The nanobody covered a surface of the target, a PRC-barrel domain-containing protein from Bacillaceae, made up of β-strands, adjoining loops and the N-terminus, where hydrophobic and charged side chains lie close together. All structures and outcomes described here were computed, and none was tested experimentally.

Target sequence: MRTVQALIGLPVISNTTGHEHGRVVDALFDGKEVVGLTVKRTHLFAQHAFLPISEIAHAGQEAVMIAGEQALKPFNREQKMLHPIHTGRRRFKGKPLLSEEGETLGLVEDVYFNVELGTIIGYEVTDGWLSDIKEGRKVVKGQHLVISKERAILSL

Starting nanobody: QVQLQESGGGLVQAGGSLRLSCAASERISDLLVVGWFRQGPGKEREFAAAILLGSGRTYYADSVKGRFTISRDNDKNTVYLQMNSLKPDDTAVYYCAAQYLGLIVYIRRASDYKYWGQGTQVTVSS

This is the structural model for those sequences.
């Protein structure tokens, strides 16, 4: 399993040419799965590209491998409806995470997922000052979210 | 289930350094977290450091921050604790501990770690 934070900043490299095509800057998810990555392209002033999970050849510790530049897609209307995890105003990181019973689990810090399938398996959360001092951060198992502008609700 | 074996303990003078190793019987990439806990003479076991294996994010007790560095080698299934600028108060048995993804896991809480090594003695002389 990997986290979204572990992928941020990794180079996106063609396994056929060895050429770097960009760097990972975010991941996009639909509340259940990571659907793809946001890639800042190497070319100056180029728009960010969308890299679908299915187009990842291998996600190593040091690089995200693709078969070629054709794996990098333009954003369309469907991708614009997805939730960014780490960047932007609508980012999932920093949202309050609650249980179905209304218990506050914490603020989202990172997302754990299977890179081959995109399946989300857990969340790293922080309780802020007091809990971080005494207990540290915690990781909460869970796959499906109901997401709004203000918060997310997770079944335990 | 994962088995853990510590090594690298010993006797060292104050100001010295040691590197502890925690060898795992499984791929450490399958674990949520590996932590180091320590128990000094007449003291309760306390948190020292941890690494989340999914992100590489690290956590330290205030008493060791800046002096200890936790790291990993996924190819060797090993987690390391580099201990620099050692003090007599660092004298303890050091335990490696691990946990899989559970319902809720607190990074600093010893009772949330199910798998433990046997411990390795670190003695810091003045």

Numbering runs sequentially along each chain, not by an antibody scheme. In the starting design, the first running best, the CDR3 backbone hydrogen-bonded along target residues E135 to K141. CDR2 reached target T3, E124 and R137, and CDR1 lay against Y112 and V139. Mutations always refer to the binder, and each variant was made from and compared with the running best.

G102→N + Y106→F, both in CDR3, was predicted to be strongly deleterious. G102 had grazed target V139 and K141, while Y106 had rested against E135 and K138 and hydrogen-bonded to K138. The variant could not be placed reliably. Losing the hydroxyl or the glycine's flexibility may have been responsible.

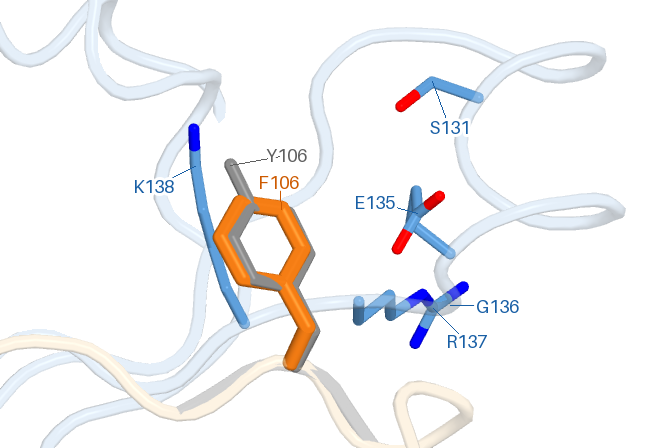
Y106→F near target E135 and K138, with the old side chain gray, the new one orange and target residues blue. Dashes in these pictures mark polar contacts in a single prediction; only those that persist from model to model count as bonds in the text.

L32→K + I107→E was expected to reduce affinity sharply. L32 in CDR1 had contacted target Y112 and V139, and I107 in CDR3 had met R137 through both packing and a backbone hydrogen bond. No dependable complex emerged, plausibly because charges replaced nonpolar contacts.

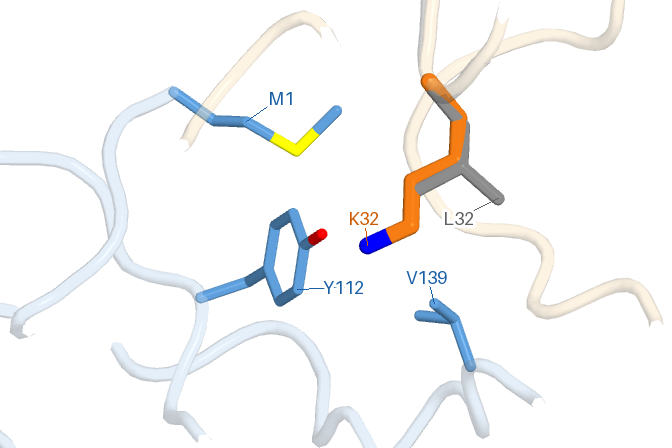
L32→K, overlaid on the earlier pose, near target Y112 and V139.

For L103→H in CDR3, the prediction was a large loss of affinity. Histidine kept leucine's backbone hydrogen bond to target K141 and its contact with L156, and binder G102 gained a backbone bond to K141. These contacts did not explain the result.

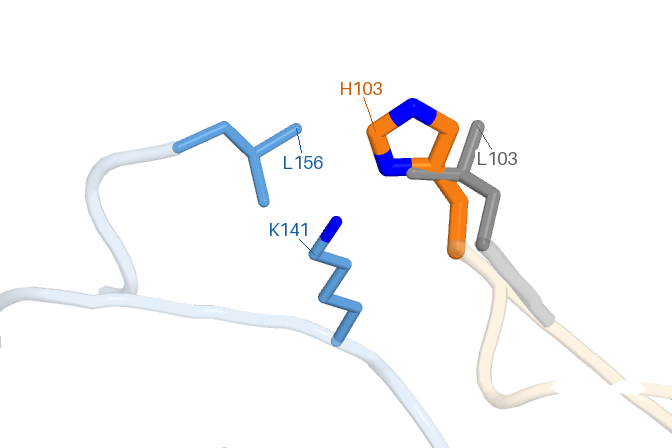
L103→H beside target K141 and L156.

R57→P + L103→V was expected to hurt badly. R57 in CDR2 had formed a salt bridge with target E124, despite the like charge of R137 nearby, and L103 had met K141 and L156. The resulting pose was uncertain. Proline cannot form that bridge and restricts the backbone, although valine may also have contributed.

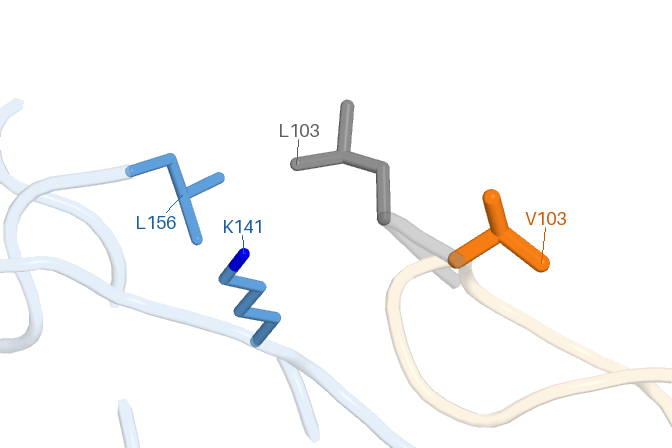
L103→V beside target K141 and L156.

L52→I + Y106→R was predicted to be highly deleterious. L52 in CDR2 had only brushed target Y112, E124 and V139, whereas Y106 had engaged E135 and K138. No trustworthy arrangement was found. Arginine may have been a poor substitute for an aromatic ring beside the positive K138.

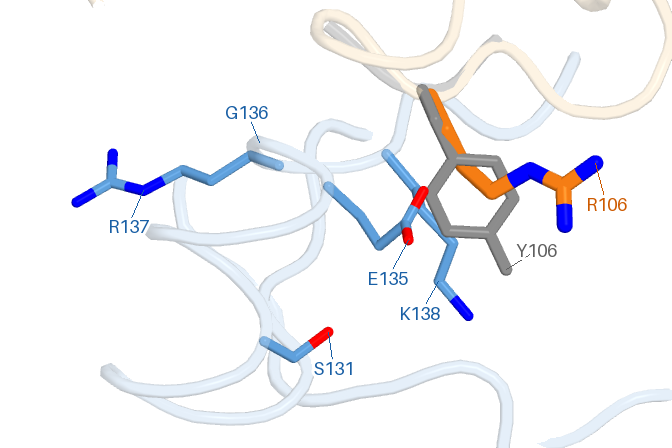
Y106→R near target E135, R137 and K138.

With Y59→G + Y106→M, expected affinity fell steeply. Y59 in CDR2 had hydrogen-bonded to target E124 and leaned on R137, while Y106 had bonded to K138. The binding mode became unclear, and the effects of losing the two tyrosines could not be separated.

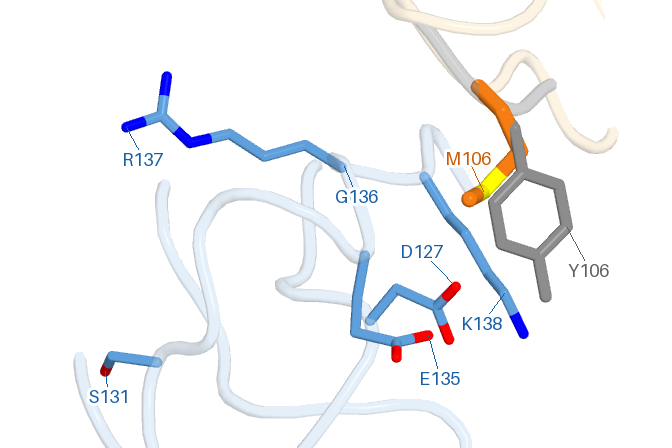
Y106→M near target E135 and K138.

L32→M + G102→A was expected to hurt considerably, leaving no well-defined complex. Both changes were modest, but methionine may have fitted target Y112 and V139 less well than leucine, or the turn near V139 and K141 may have needed glycine.

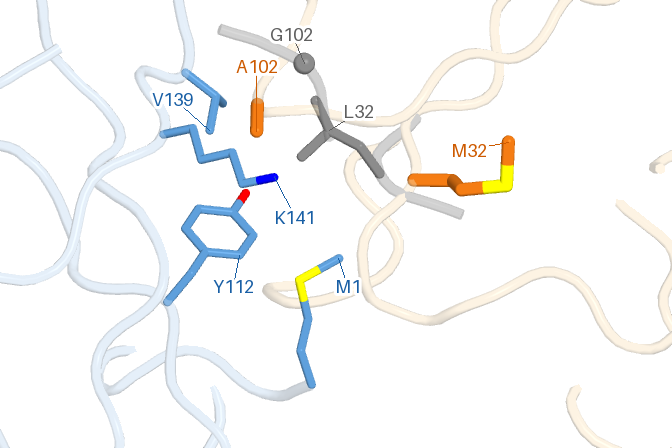
L32→M + G102→A, overlaid on the earlier pose, near target Y112, V139 and K141.

G54→A + Y59→V, both in CDR2, was predicted to be beneficial and became the running best. Position 54 exchanged a backbone hydrogen bond to target T3 for contact with Y112, whose ring suits a methyl group. Valine gave up tyrosine's bond to E124 and only skimmed R137, and binder R108 lost its contacts with E135 and G136. The new nonpolar contact may have outweighed these losses, but neither mutation was tested alone.

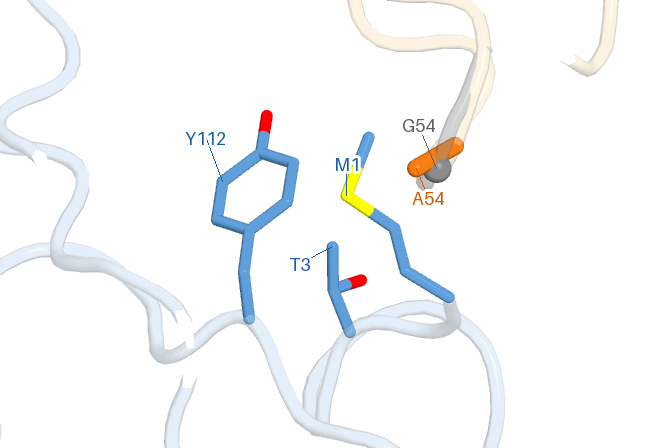
G54→A near target M1, T3 and Y112.

R57→D + L101→R was expected to reduce affinity greatly. R57 had by then formed salt bridges with target E109, D110 and E124, and L101 in CDR3 had lain against K141. The variant lacked a reliable pose. Each mutation put a charge beside like charges, making repulsion a reasonable explanation.

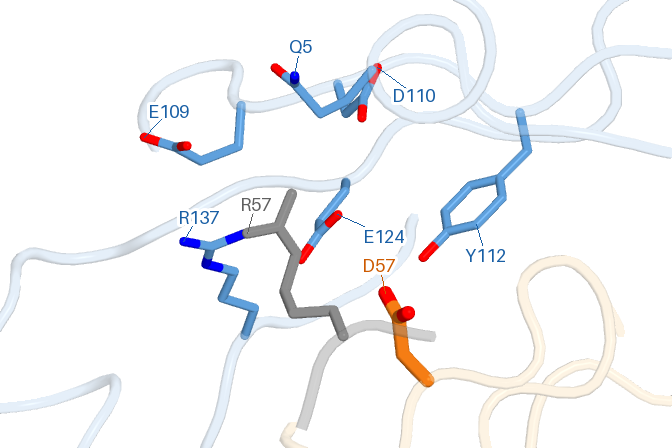
R57→D near target E109, D110, E124 and R137.

R108→L in CDR3 was expected to enhance affinity and was carried forward. Arginine no longer had a stable target contact, and leucine only grazed target E135. So little new contact suggested that the benefit came from removing arginine, perhaps because its charge lay near target K134.

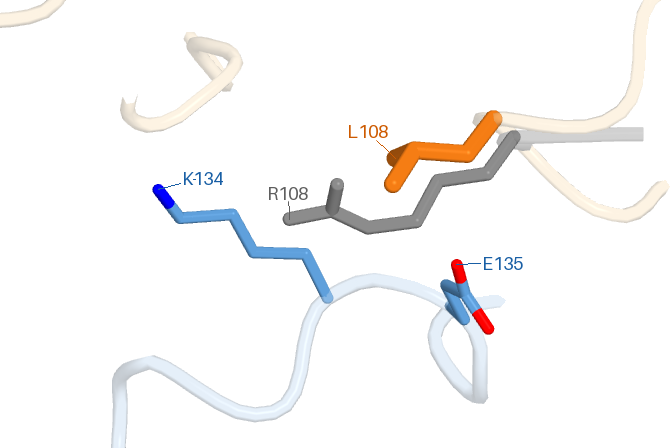
R108→L beside target K134 and E135.

L108→G was predicted to be neutral, so leucine stayed. Its faint contact with target E135 disappeared without evident cost, supporting the inference that losing arginine had mattered more than gaining leucine.

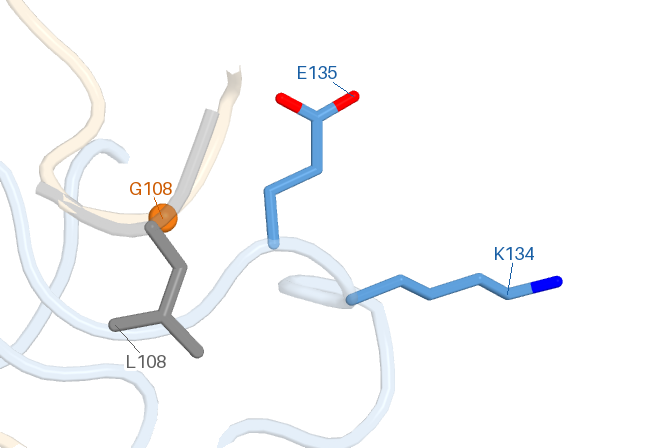
L108→G beside target K134 and E135.

I107→R on its own was predicted to be severely deleterious. Isoleucine had lain against target R137 while their backbones hydrogen-bonded, and with arginine no credible placement remained. Since the earlier variant with glutamate here had also fared poorly, the position probably needed a nonpolar side chain against the hydrocarbon stem of R137.

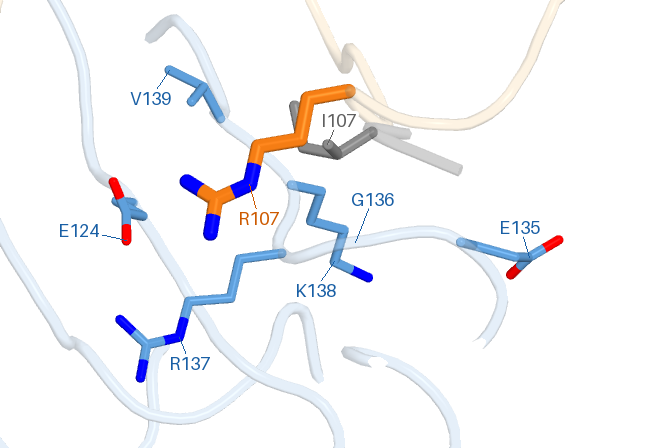
I107→R near target E124, R137 and V139.

L101→I + L103→E was expected to help, and both mutations entered the running best. Position 101 shifted from target K141 to I121 and V139, natural partners for a branched hydrophobic side chain. E103 preserved the backbone hydrogen bond to K141 and may have complemented its charge, though no salt bridge appeared. Their separate contributions were unresolved.

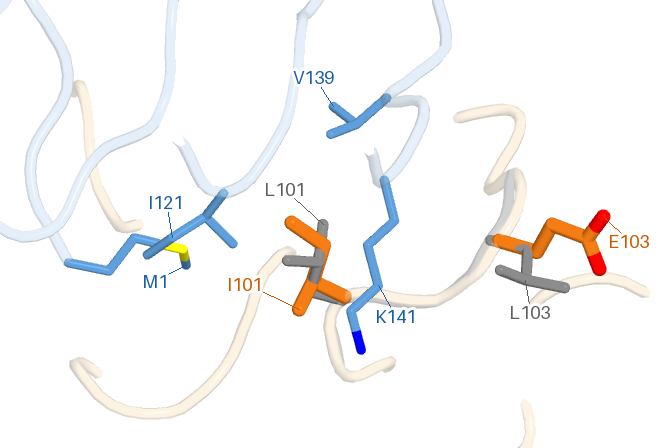
L101→I + L103→E near target I121, V139 and K141.

For A54→L + I104→L, the predicted effect was strongly deleterious. L54 kept contact with target Y112 and added M1, while L104 in CDR3 met K138 and V140 as isoleucine had. Binder I101 also reached M1, but R57 lost a hydrogen bond it had acquired to target Q5. Added bulk may have displaced CDR2, or leucine may have supported the CDR3 strand less well than β-branched isoleucine.

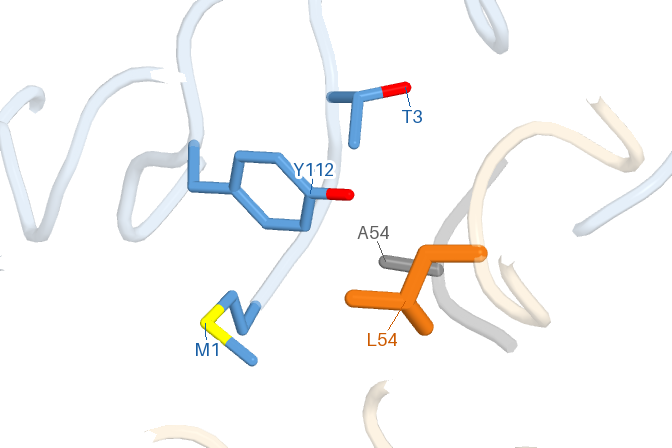
A54→L near target M1, T3 and Y112.

L108→Y was expected to make no real difference and was not kept. In the running best, leucine had settled against target K134 and E135, whereas tyrosine only brushed E135 and R137. The position again appeared tolerant of size.

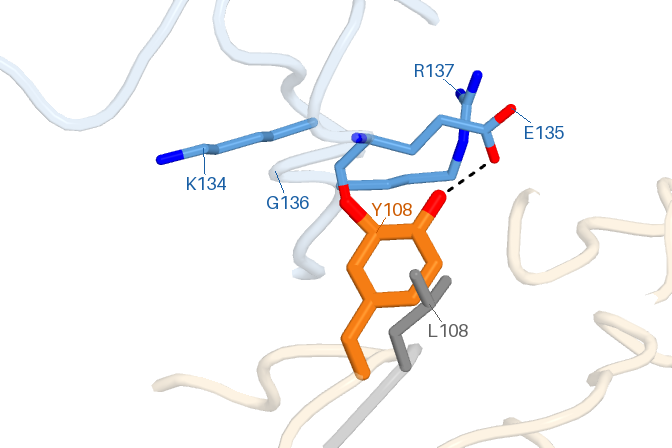
L108→Y near target K134, E135 and R137.

L32→A + R57→K brought a large drop in predicted affinity. Alanine lost contact with target Y112 and scarcely reached V139. Lysine kept the salt bridges to E109 and E124 and added one to D110, but lost the Q5 hydrogen bond and the packing against E109 and R137. Preserving charge was apparently insufficient when close packing was lost at both sites.

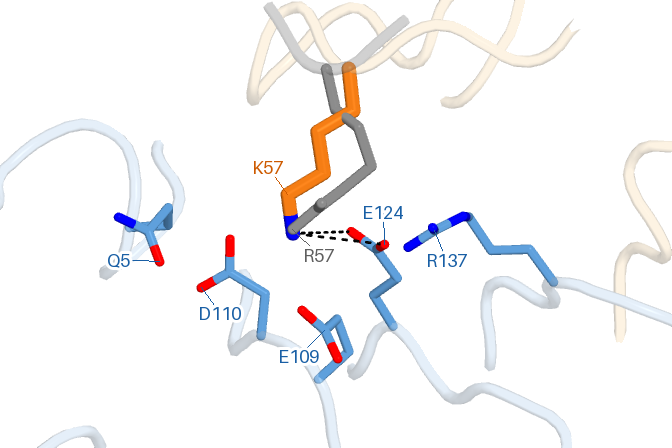
R57→K near target Q5, E109, D110, E124 and R137.

K114→A in CDR3 was predicted to be neutral, leaving the running best unchanged. Neither side chain made lasting contact with the target.

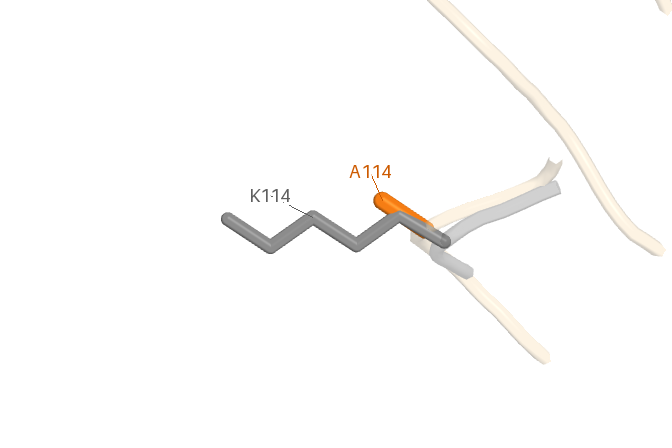
K114→A, with no target residue close enough to be drawn.

L32→V + S55→I was expected to hurt substantially. L32 had contacted target Y112 and V139, and S55 in CDR2 had sat against T3. The variant's pose could not be established. Valine may have been too short, or isoleucine too bulky.

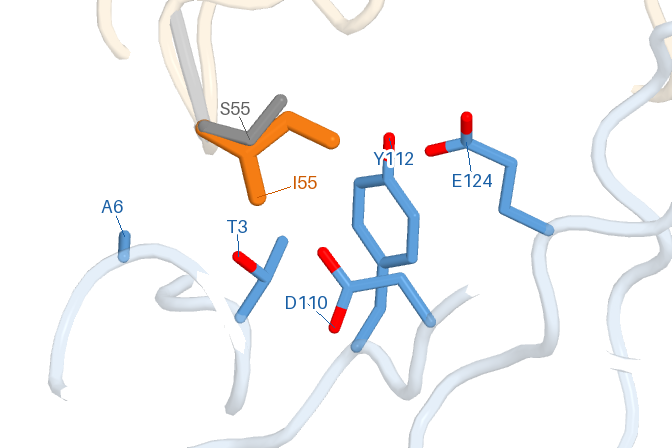
S55→I, overlaid on the earlier pose, near target T3, A6 and Y112.

The best design overall carried G54→A + Y59→V + L101→I + L103→E + R108→L. It was predicted to bind far better than the starting nanobody, with a confidently modelled interface in which binder V59 also contacted target K134 and framework D62 formed a salt bridge with it.

Final nanobody: QVQLQESGGGLVQAGGSLRLSCAASERISDLLVVGWFRQGPGKEREFAAAILLASGRTVYADSVKGRFTISRDNDKNTVYLQMNSLKPDDTAVYYCAAQYIGEIVYILRASDYKYWGQGTQVTVSS

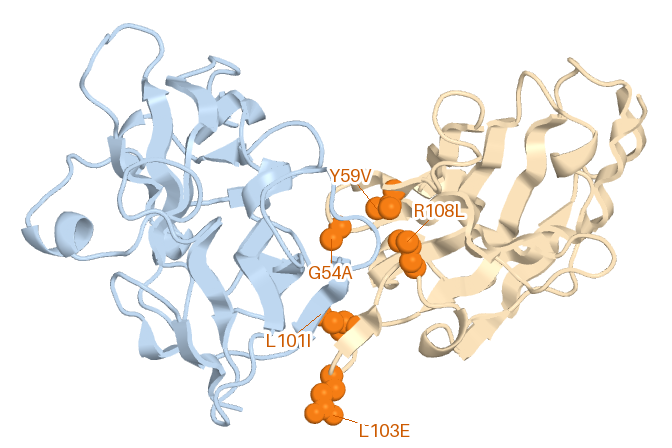
The final complex, with the target pale blue, the binder pale orange and side chains that differ from the start as orange spheres.

For this target, the predictions favored a CDR3 strand whose backbone paired with R137, V139 and K141 through binder positions 102, 103, 105 and 107. They favored hydrophobic side chains alongside it: I101 against target I121 and V139, I104 against K138 and V140, and I107 against R137. Target Y112 was best met by binder L32 and a small A54, and the acidic patch around E109 and E124 by binder R57. Position 103 accepted glutamate, while 108 accepted uncharged residues of very different sizes.

The clearest things to avoid were arginine at 107, histidine at 103 and, less severely, arginine at 108 once its contacts had gone. Every variant that altered L32, S55, R57, G102, I104 or Y106, or enlarged A54, was also predicted to be much worse. Those mutations always came in pairs, so the predictions favored keeping these residues without showing that each was essential.